# A minibinder for an Imm63 family immunity protein

This site on an Imm63 family immunity protein from Pseudomonadota mixes oily and charged chemistry. Aromatic and aliphatic side chains lie among arginines and carboxylates, so a binder has to cover nonpolar surface without stranding the charges around it.

Target sequence: MVASIHEIQSMVDELGKIVDAPKSSLIVLSAPADDGAPYVELHDNSFSYVSSERGYEIYNKSTGSLDELLYWIMSRVVRQMAVKYELDNRAGNCDTRRVYFSRFVQLLGEIKPEWAELARQDVDEILKSSPYLDS

Starting binder, 70 residues: SEEEEKEIRRKVKKYAKRRLKKFKKSKKFTKKKAVKKVMNSLEKGYDIPMLYYKVITDTVEEVVEEFMKN

Here is the predicted structure of the unmutated complex.
């Protein structure tokens, strides 16, 4: 095991400061809330990031990389911030995802420049199957 | 896909209507404020897929508009 929940929470708090994330969005759960909010499971050589609702697993991702785990955690935080930003800055004649995706990539890159590329890849994968539709 | 979007619209409509009923007793509010309240509530309990952001937000707006007409 390469990190404890306490250490992960501390890292998430520090990363959140960079983008002035709401403190409530930075709480790292270590047990299911069963409302869809994800939690972290620690294993000997890996981490799992798990979302469940009413006992049903929505997703379960695993990684041996602390950096990748932190990316998943901060991606959720940043997505919440990007939603708020897009709703506040909504342009009436374009695909709303343009502002949403742009902010998502921007904020992740502000936290860690290497994460901007990962975020762009995530967005590009979506756009492959669902191109922008401005009207 | 089209079938996935239909299912998401159905679920989001149900959620948004339920959430709006909870706030109807408090005060009248603007469309923009109502949409933000519903979206904020949805995000806190769910990990919204980026793929469906537009479908979800468009659906919430439609429900809020219908709610405010009644």
């Amino acid at each position: 095991m390469v990190a404890s929940i306490h250490e992960i929470q501390s890292m998430v708090d520090e990363l959140g400061k960079i983008v002035d994330a709401p403190k409530s969005s930075l709480i790292v759960l270590s047990a299911p809330a069963d409302d869809g909010a994800p939690y972290v499971e620690l294993h000997d050589n890996s981490f799992s990031y798990v979302s469940s609702e009413r006992g049903y697993e929505i997703y379960n991702k695993s990684t041996g990389s602390l950096d990748e785990l932190l990316y998943w955690i901060m991606s959720r935080v940043v997505r919440q911030m990007a939603v708020k930003y897009e709703l506040d800055n909504r342009a009436g004649n374009c695909d709303t995802r343009r502002v949403y995706f742009s902010r998502f990539v921007q904020l992740l890159g502000e936290i860690k420049p290497e994460w901007a590329e990962l975020a762009r890849q995530d967005v590009d994968e979506i756009l492959k199957s669902s191109p922008y539709l401005d009207s | 896909s089209e079938e996935e979007e239909k299912e998401i619209r159905r679920k989001v409509k149900k959620y948004a209507k339920r959430r709006l009923k909870k706030f109807k007793k408090s005060k009248k509010f603007t469309k923009k404020k109502a949409v933000k309240k519903v979206m904020n509530s949805l995000e806190k309990g769910y990990d919204i897929p980026m793929l469906y952001y537009k479908v979800i937000t468009d659906t919430v707006e439609e429900v809020v508009e219908e709610f405010m007409k009644n």

All structures here are computed, and each mutation's effect is judged from a prediction model's score for the interface, not from measurement. Each mutant is built on the baseline, the best design so far, and compared with it. The binder meets the target through helix 2, helix 3 and the loop between them.

## The loop and its flanking helices

The first mutant has arginine in place of Ile48 and alanine in place of Met50, both in the binder's loop. Ile48 only grazes the target's Arg79, while Met50 sits in a target pocket formed by Arg79, Tyr100, Phe101, Phe104 and Ile126. By the score, the mutant is far inferior. It has no reliable predicted placement. Alanine probably leaves the pocket underfilled, and arginine may be repelled by Arg79.

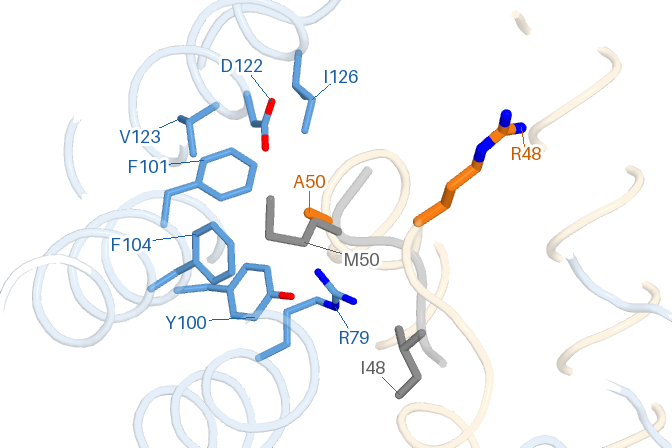
Alanine in place of Met50 and arginine in place of Ile48, with old side chains gray, new ones orange and target residues, including Arg79, Tyr100 and Phe104, blue. Dashes in these pictures mark polar contacts in a single prediction; the text follows the consensus of the predictions, so the two can differ.

In binder helix 3, asparagine goes in place of Tyr53 and glutamate in place of Thr57. The tyrosine lies against the target's Val83, Thr96 and Tyr100 and both touches and hydrogen-bonds to its Glu86; the threonine brushes target Arg90 and Thr96. The pair is far inferior by the score, with no dependable binding mode. Losing the ring's broad contact is a plausible cause, though the glutamate may contribute.

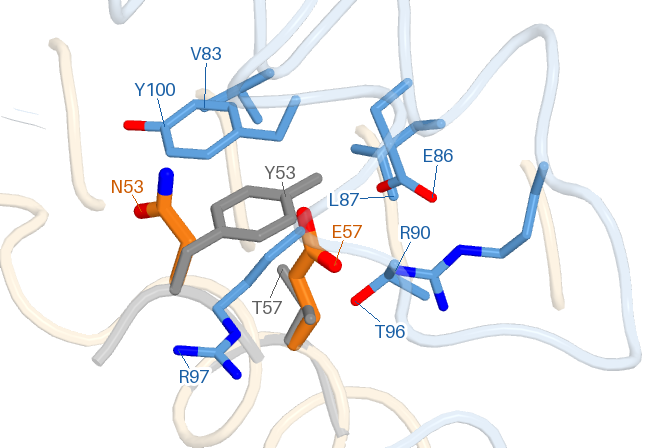
Asparagine in place of Tyr53 and glutamate in place of Thr57, overlaid on the earlier pose near target Val83, Glu86 and Arg90.

Next come threonine in place of Glu43 and glutamate in place of Met50, the pocket residue. Glu43, in binder helix 2, touches the target's Val83 and Gln80, bonding to the latter through its backbone. The score is far inferior. The binder docks differently, with Thr43 bonding to the backbone of target Ile58 and Glu50 forming a salt bridge to target Arg76. The cost of burying a carboxylate in a largely nonpolar pocket could explain the move.

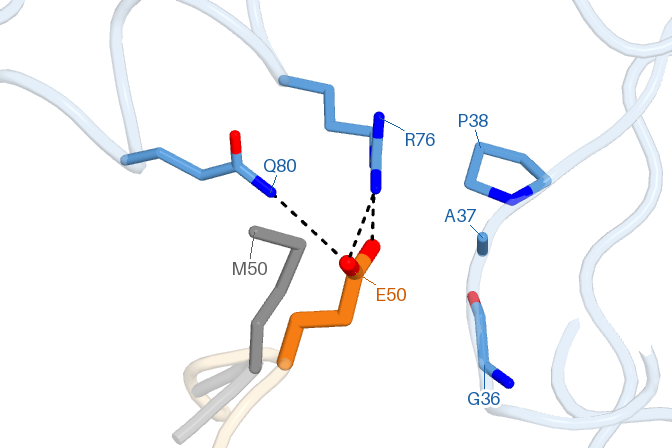
Glutamate in place of Met50, with the old binder overlaid on the new pose near target Arg76 and Gln80.

Another mutant carries phenylalanine in place of both Tyr53, the partner of target Glu86, and Lys54, which rests on target Asp95 and Arg97. It proves far inferior by the score, and its docking is uncertain. A ring remains at 53, but the hydroxyl is gone, as is a positive charge beside Asp95. Either loss could matter.

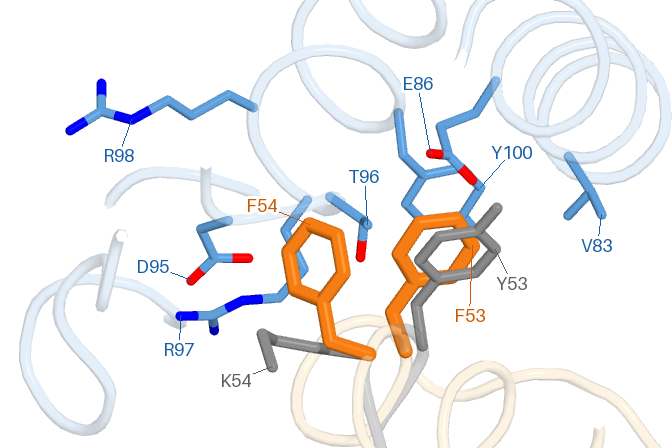
Phenylalanine in place of Tyr53 and Lys54, overlaid on the earlier pose near target Glu86, Asp95 and Arg97.

In binder helix 2, proline stands in place of Lys36, which touches the target's Leu87 and forms a salt bridge with its Asp88. This mutant is inferior by the score. Proline only skims Leu87 and cannot pair with the aspartate. Lacking a backbone NH, it may also strain the helix.

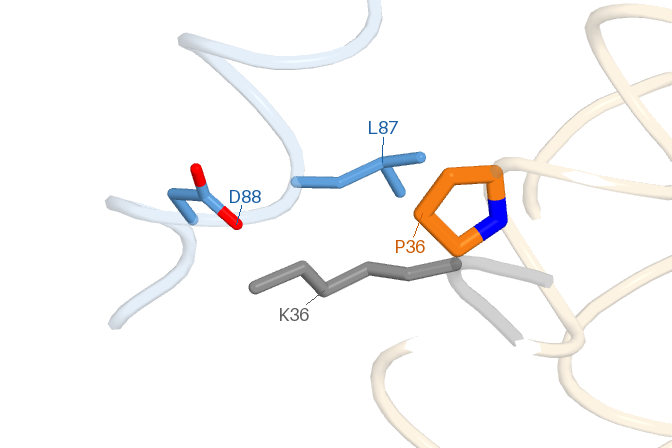
Proline in place of Lys36, beside target Leu87 and Asp88.

The binder's loop then takes asparagine in place of Tyr46 and isoleucine in place of Met50 at the pocket. Tyr46 rests on and hydrogen-bonds to Glu53, in a target strand. The result is far inferior by the score, and no trustworthy complex emerges. Isoleucine keeps position 50 nonpolar, so the shorter reach of asparagine is a reasonable suspect.

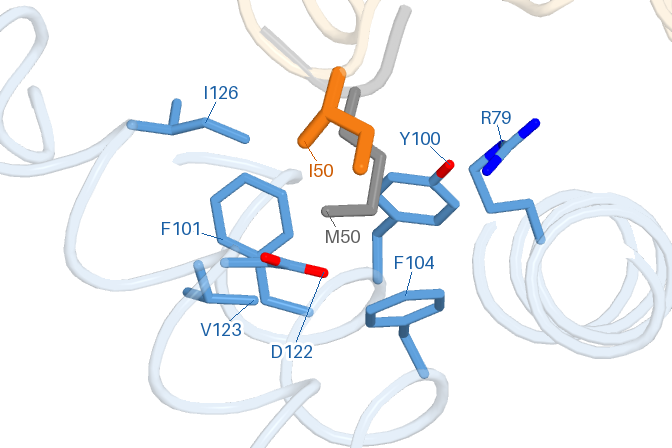
Isoleucine in place of Met50, among target Tyr100, Phe101, Phe104 and Ile126.

Phenylalanine in place of Tyr46 is paired with glycine in place of Tyr53, changing the binder residues that bond to target Glu53 and Glu86, respectively. The score rates this far inferior, and the binder's position is unresolved. Both hydroxyls disappear, and glycine probably leaves a gap while loosening helix 3.

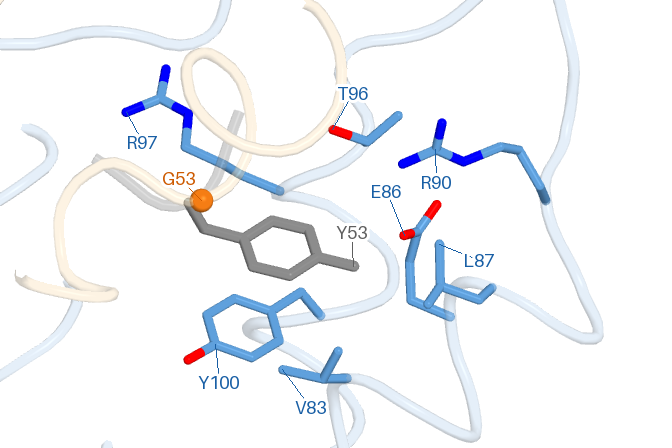
Glycine in place of Tyr53, overlaid on the earlier pose near target Val83, Glu86 and Tyr100.

Leucine in place of the binder's Tyr53 is a single mutation at the contact with target Val83, Glu86, Thr96 and Tyr100. It is far inferior by the score, again without a reliable placement. Nonpolar bulk alone seems insufficient here: the site probably needs the flat ring, the hydroxyl or both.

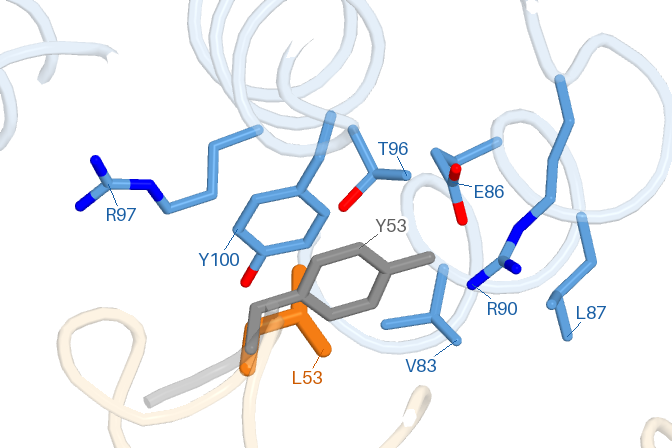
Leucine in place of Tyr53, near target Val83, Glu86, Thr96 and Tyr100.

## The pocket and its rim

Arginine goes in place of Leu51, a binder loop residue in faint contact with the target's Ile126 and Ser130. The mutant is superior by the score and becomes the baseline. Arg51 lies against target Ile126 and hydrogen-bonds to target Ser129. Its long aliphatic stem and polar tip probably suit this boundary between oily and polar surface.

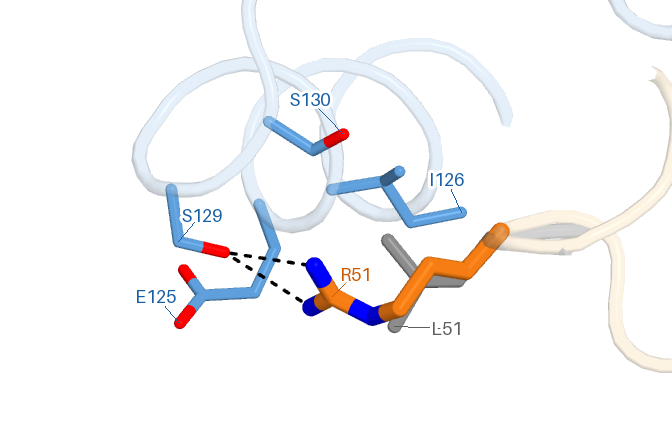
Arginine in place of Leu51, beside target Glu125, Ile126, Ser129 and Ser130.

The following mutant has asparagine in place of Met50 and tryptophan in place of Arg51, altering the binder's contacts with both the pocket and its rim. By the score it is far inferior, with no credible docking. A polar amide is likely a poor match for the pocket's rings, and tryptophan may crowd the rim.

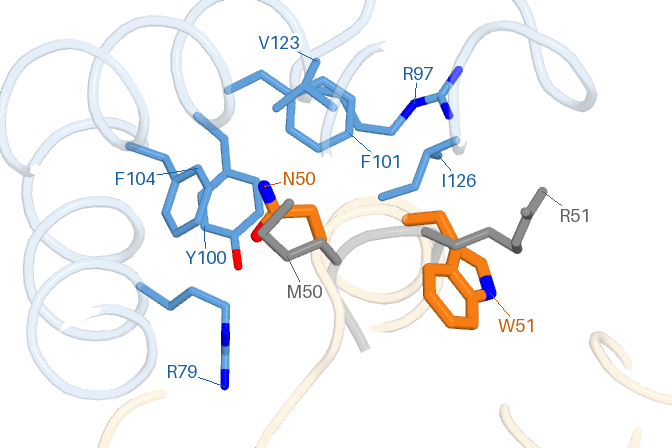
Asparagine in place of Met50 and tryptophan in place of Arg51, overlaid on the earlier pose near target Phe101, Phe104 and Ile126.

Valine in place of Ile48, which grazes target Arg79, comes with leucine in place of Met50 in the pocket. This combination is superior by the score, and both mutations join the baseline. Leu50 touches the same target residues as methionine did, and the backbone of Val48 now hydrogen-bonds to Arg79. The loop may seat better, but neither mutation can be credited alone.

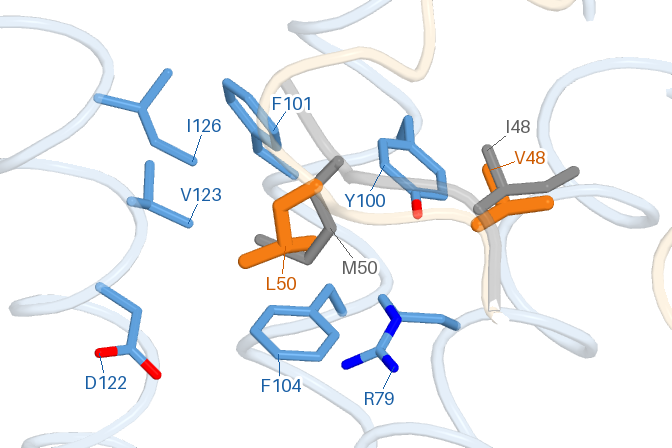
Leucine in place of Met50 and valine in place of Ile48, near target Arg79, Tyr100 and Phe104.

## The helical contacts on either side

Binder helix 2 receives tyrosine in place of Glu43, which touches target Gln80 and Val83, and arginine in place of Gly45, which bonds backbone to backbone with target Ala37. The score finds the mutant superior, making it the new baseline. Tyr43 keeps the backbone bond to Gln80 and the contact with Val83, while Arg45 trades the Ala37 bond for a salt bridge to target Glu53.

The binder's Asp47, Tyr53 and Thr57 also gain contact with target Pro38, Arg97 and Thr96, respectively, while its Lys32 and Val35 lose target Asp88 and Leu87. The benefit could come from the charge pair, the ring or this small resettling.

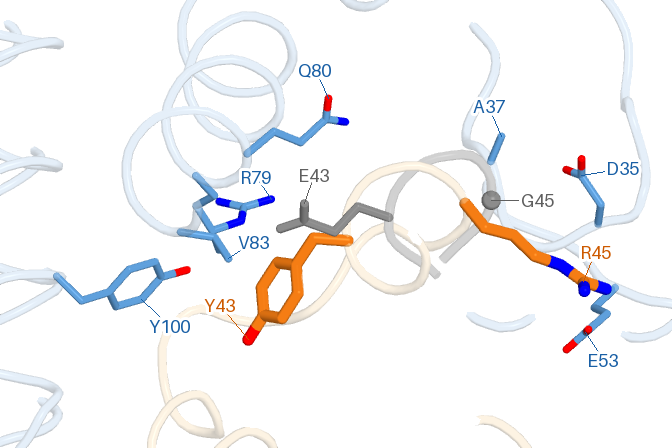
Tyrosine in place of Glu43 and arginine in place of Gly45, near target Ala37, Glu53, Gln80 and Val83.

In binder helix 3, asparagine goes in place of Glu61, the salt-bridge partner of target Arg90. The score is essentially level, so the baseline stays. Asn61 hardly reaches Arg90, and the binder's Met39 and Arg51 lose their links to target Val83 and Ser129. This peripheral salt bridge seems to add little.

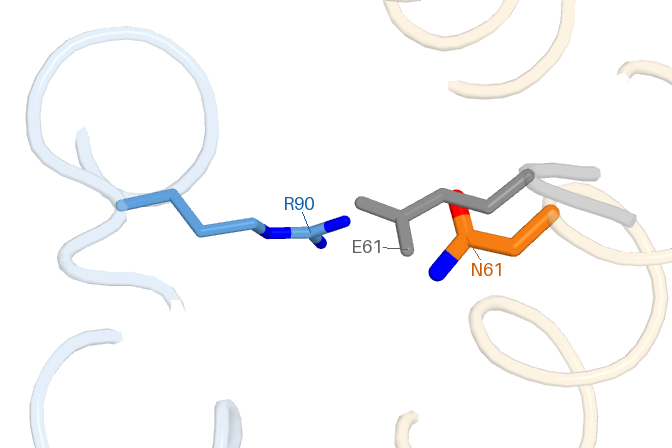
Asparagine in place of Glu61, beside target Arg90.

## The loop across the target face

Isoleucine in place of the binder's Leu50 changes the branching of the side chain in the pocket. The two are about equal by the score, and leucine is retained. The pocket contacts persist, although binder Arg51 loses its bond to target Ser129, which again appears dispensable. This tolerance points toward Asn46 as the trouble in the earlier isoleucine mutant, though the baseline has changed since.

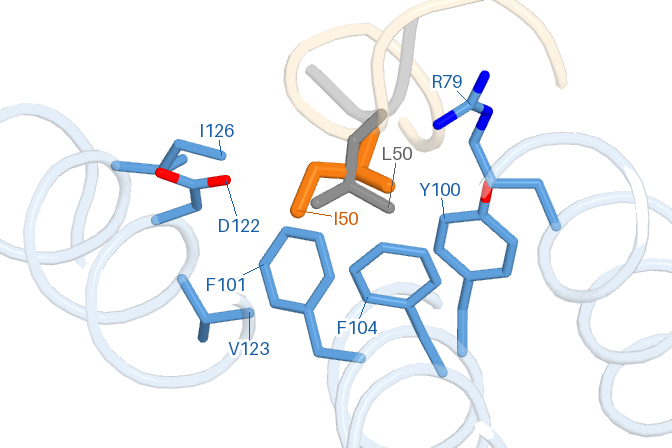
Isoleucine in place of Leu50, among target Arg79, Tyr100, Phe104 and Ile126.

Histidine in place of Tyr46 accompanies arginine in place of Asp47. The binder's tyrosine touches target Gly36 and bonds to target Glu53; its aspartate touches target Pro38 and Arg76, hydrogen-bonds to target Tyr59 and forms a salt bridge with target Arg79. The mutant is far inferior by the score. His46 makes only glancing contact, and Arg47, while still bonded to Tyr59, brings positive charge close to the target's Lys61 and Arg79. Binder Thr57 also loses target Arg90 and Thr96. Repulsion and the lost tyrosine contacts may both contribute.

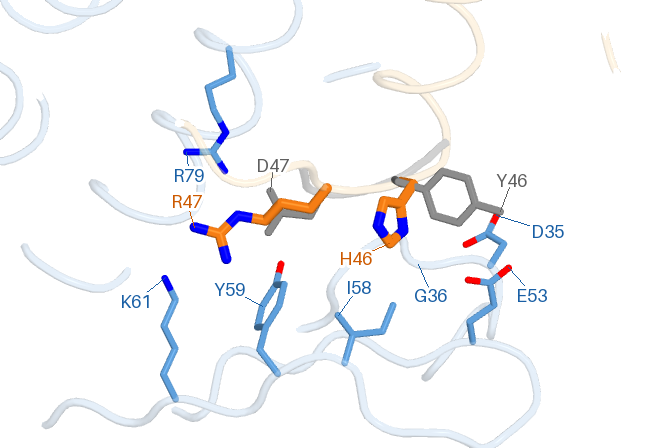
Arginine in place of Asp47 and histidine in place of Tyr46, near target Glu53, Tyr59, Lys61 and Arg79.

Glutamine in place of Lys44, whose backbone bonds to target Arg76 from binder helix 2, is combined with isoleucine in place of Leu50 in the pocket. The score is about unchanged, and neither is adopted. Contacts match those with isoleucine alone, including the missing bond to target Ser129. Gln44 keeps the backbone bond, which presumably does not need a lysine side chain.

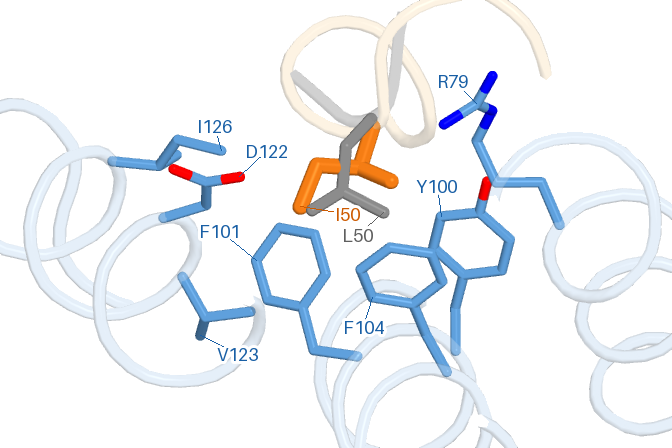
Isoleucine in place of Leu50, with target Phe101, Phe104 and Ile126.

Proline goes in place of Asp47, the partner of target Tyr59 and Arg79, and arginine in place of Tyr53, which spans target Val83, Glu86, Thr96, Arg97 and Tyr100. This is far inferior by the score, and the prediction settles on no firm pose. Proline removes a salt bridge and may distort the loop, while arginine probably cannot reproduce the ring's fit.

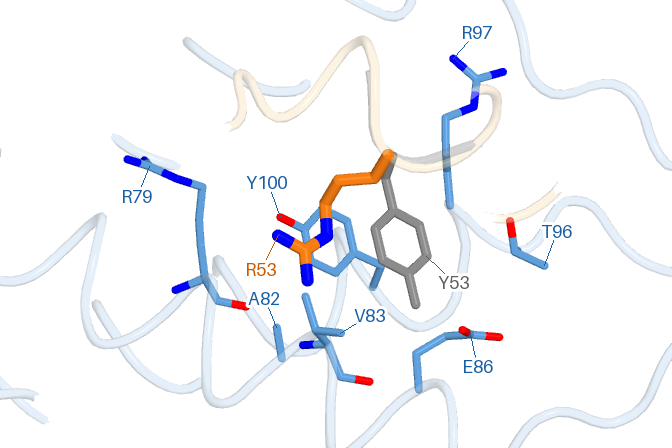
Arginine in place of Tyr53, overlaid on the earlier pose near target Val83, Glu86 and Arg97.

Tyrosine goes in place of both Arg45, which pairs with target Glu53, and Leu50 in the pocket. The score places this mutant far inferior to the baseline. Tyr45 exchanges the salt bridge for a backbone bond to target Ala37, and Tyr50 keeps the pocket contacts while adding a hydrogen bond to target Asp122. However, the binder's Asp47, Val48 and Thr57 lose their links to target Pro38, Arg79 and Arg90, with Thr57 bonding to target Thr96 instead. The larger ring may prop the loop out of position, though the lost charge pair could also matter.

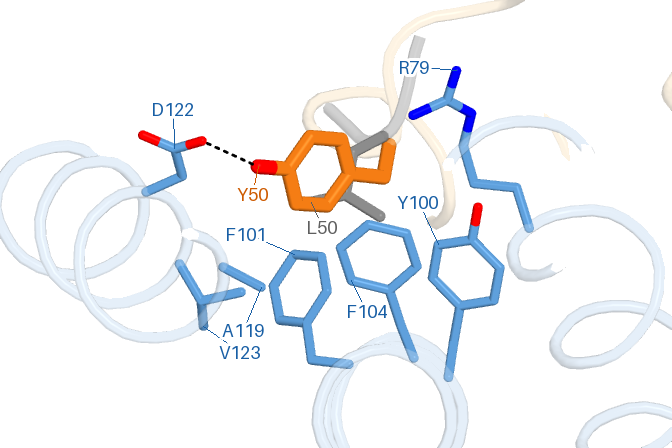
Tyrosine in place of Leu50, near target Arg79, Tyr100, Phe104 and Asp122.

## The whole interface

The best design carries Tyr43, Arg45, Val48, Leu50 and Arg51. It is far superior to the start by the score, and its interface is predicted with confidence.

Final binder: SEEEEKEIRRKVKKYAKRRLKKFKKSKKFTKKKAVKKVMNSLYKRYDVPLRYYKVITDTVEEVVEEFMKN

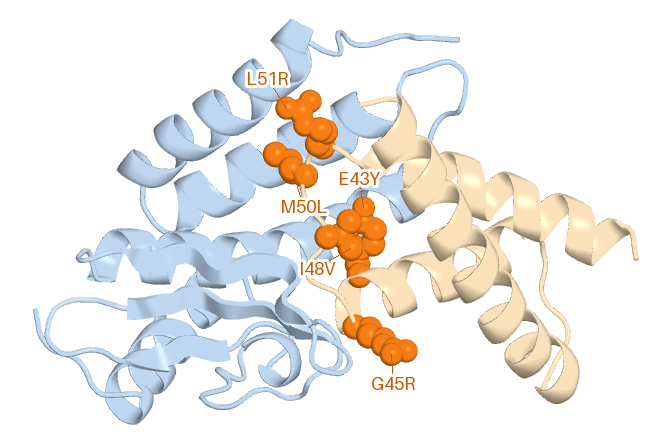
The final complex, with the target pale blue, the binder pale orange and side chains that differ from the start as orange spheres.

The predictions favor a medium-sized nonpolar side chain at binder position 50, with leucine or isoleucine filling the pocket by target Tyr100, Phe101, Phe104 and Ile126. They favor tyrosine at binder 53, covering target Val83 and bonding to target Glu86. The binder's Tyr46 and Asp47 also appear central, meeting target Glu53 and Arg79, although they are changed only in double mutants.

Around this core, the predictions favor binder Arg51 at the pocket's rim, Lys36 beside target Asp88, Val48 together with Leu50, and Tyr43 together with Arg45. Binder positions 44 and 61 accept neutral amides. The choices to avoid are leucine at 53 and proline at 36 and, on the weaker evidence of paired mutations, any other replacement tested at 46, 47 or 53, especially positive charge at 47, and tiny, polar or bulky aromatic side chains at 50.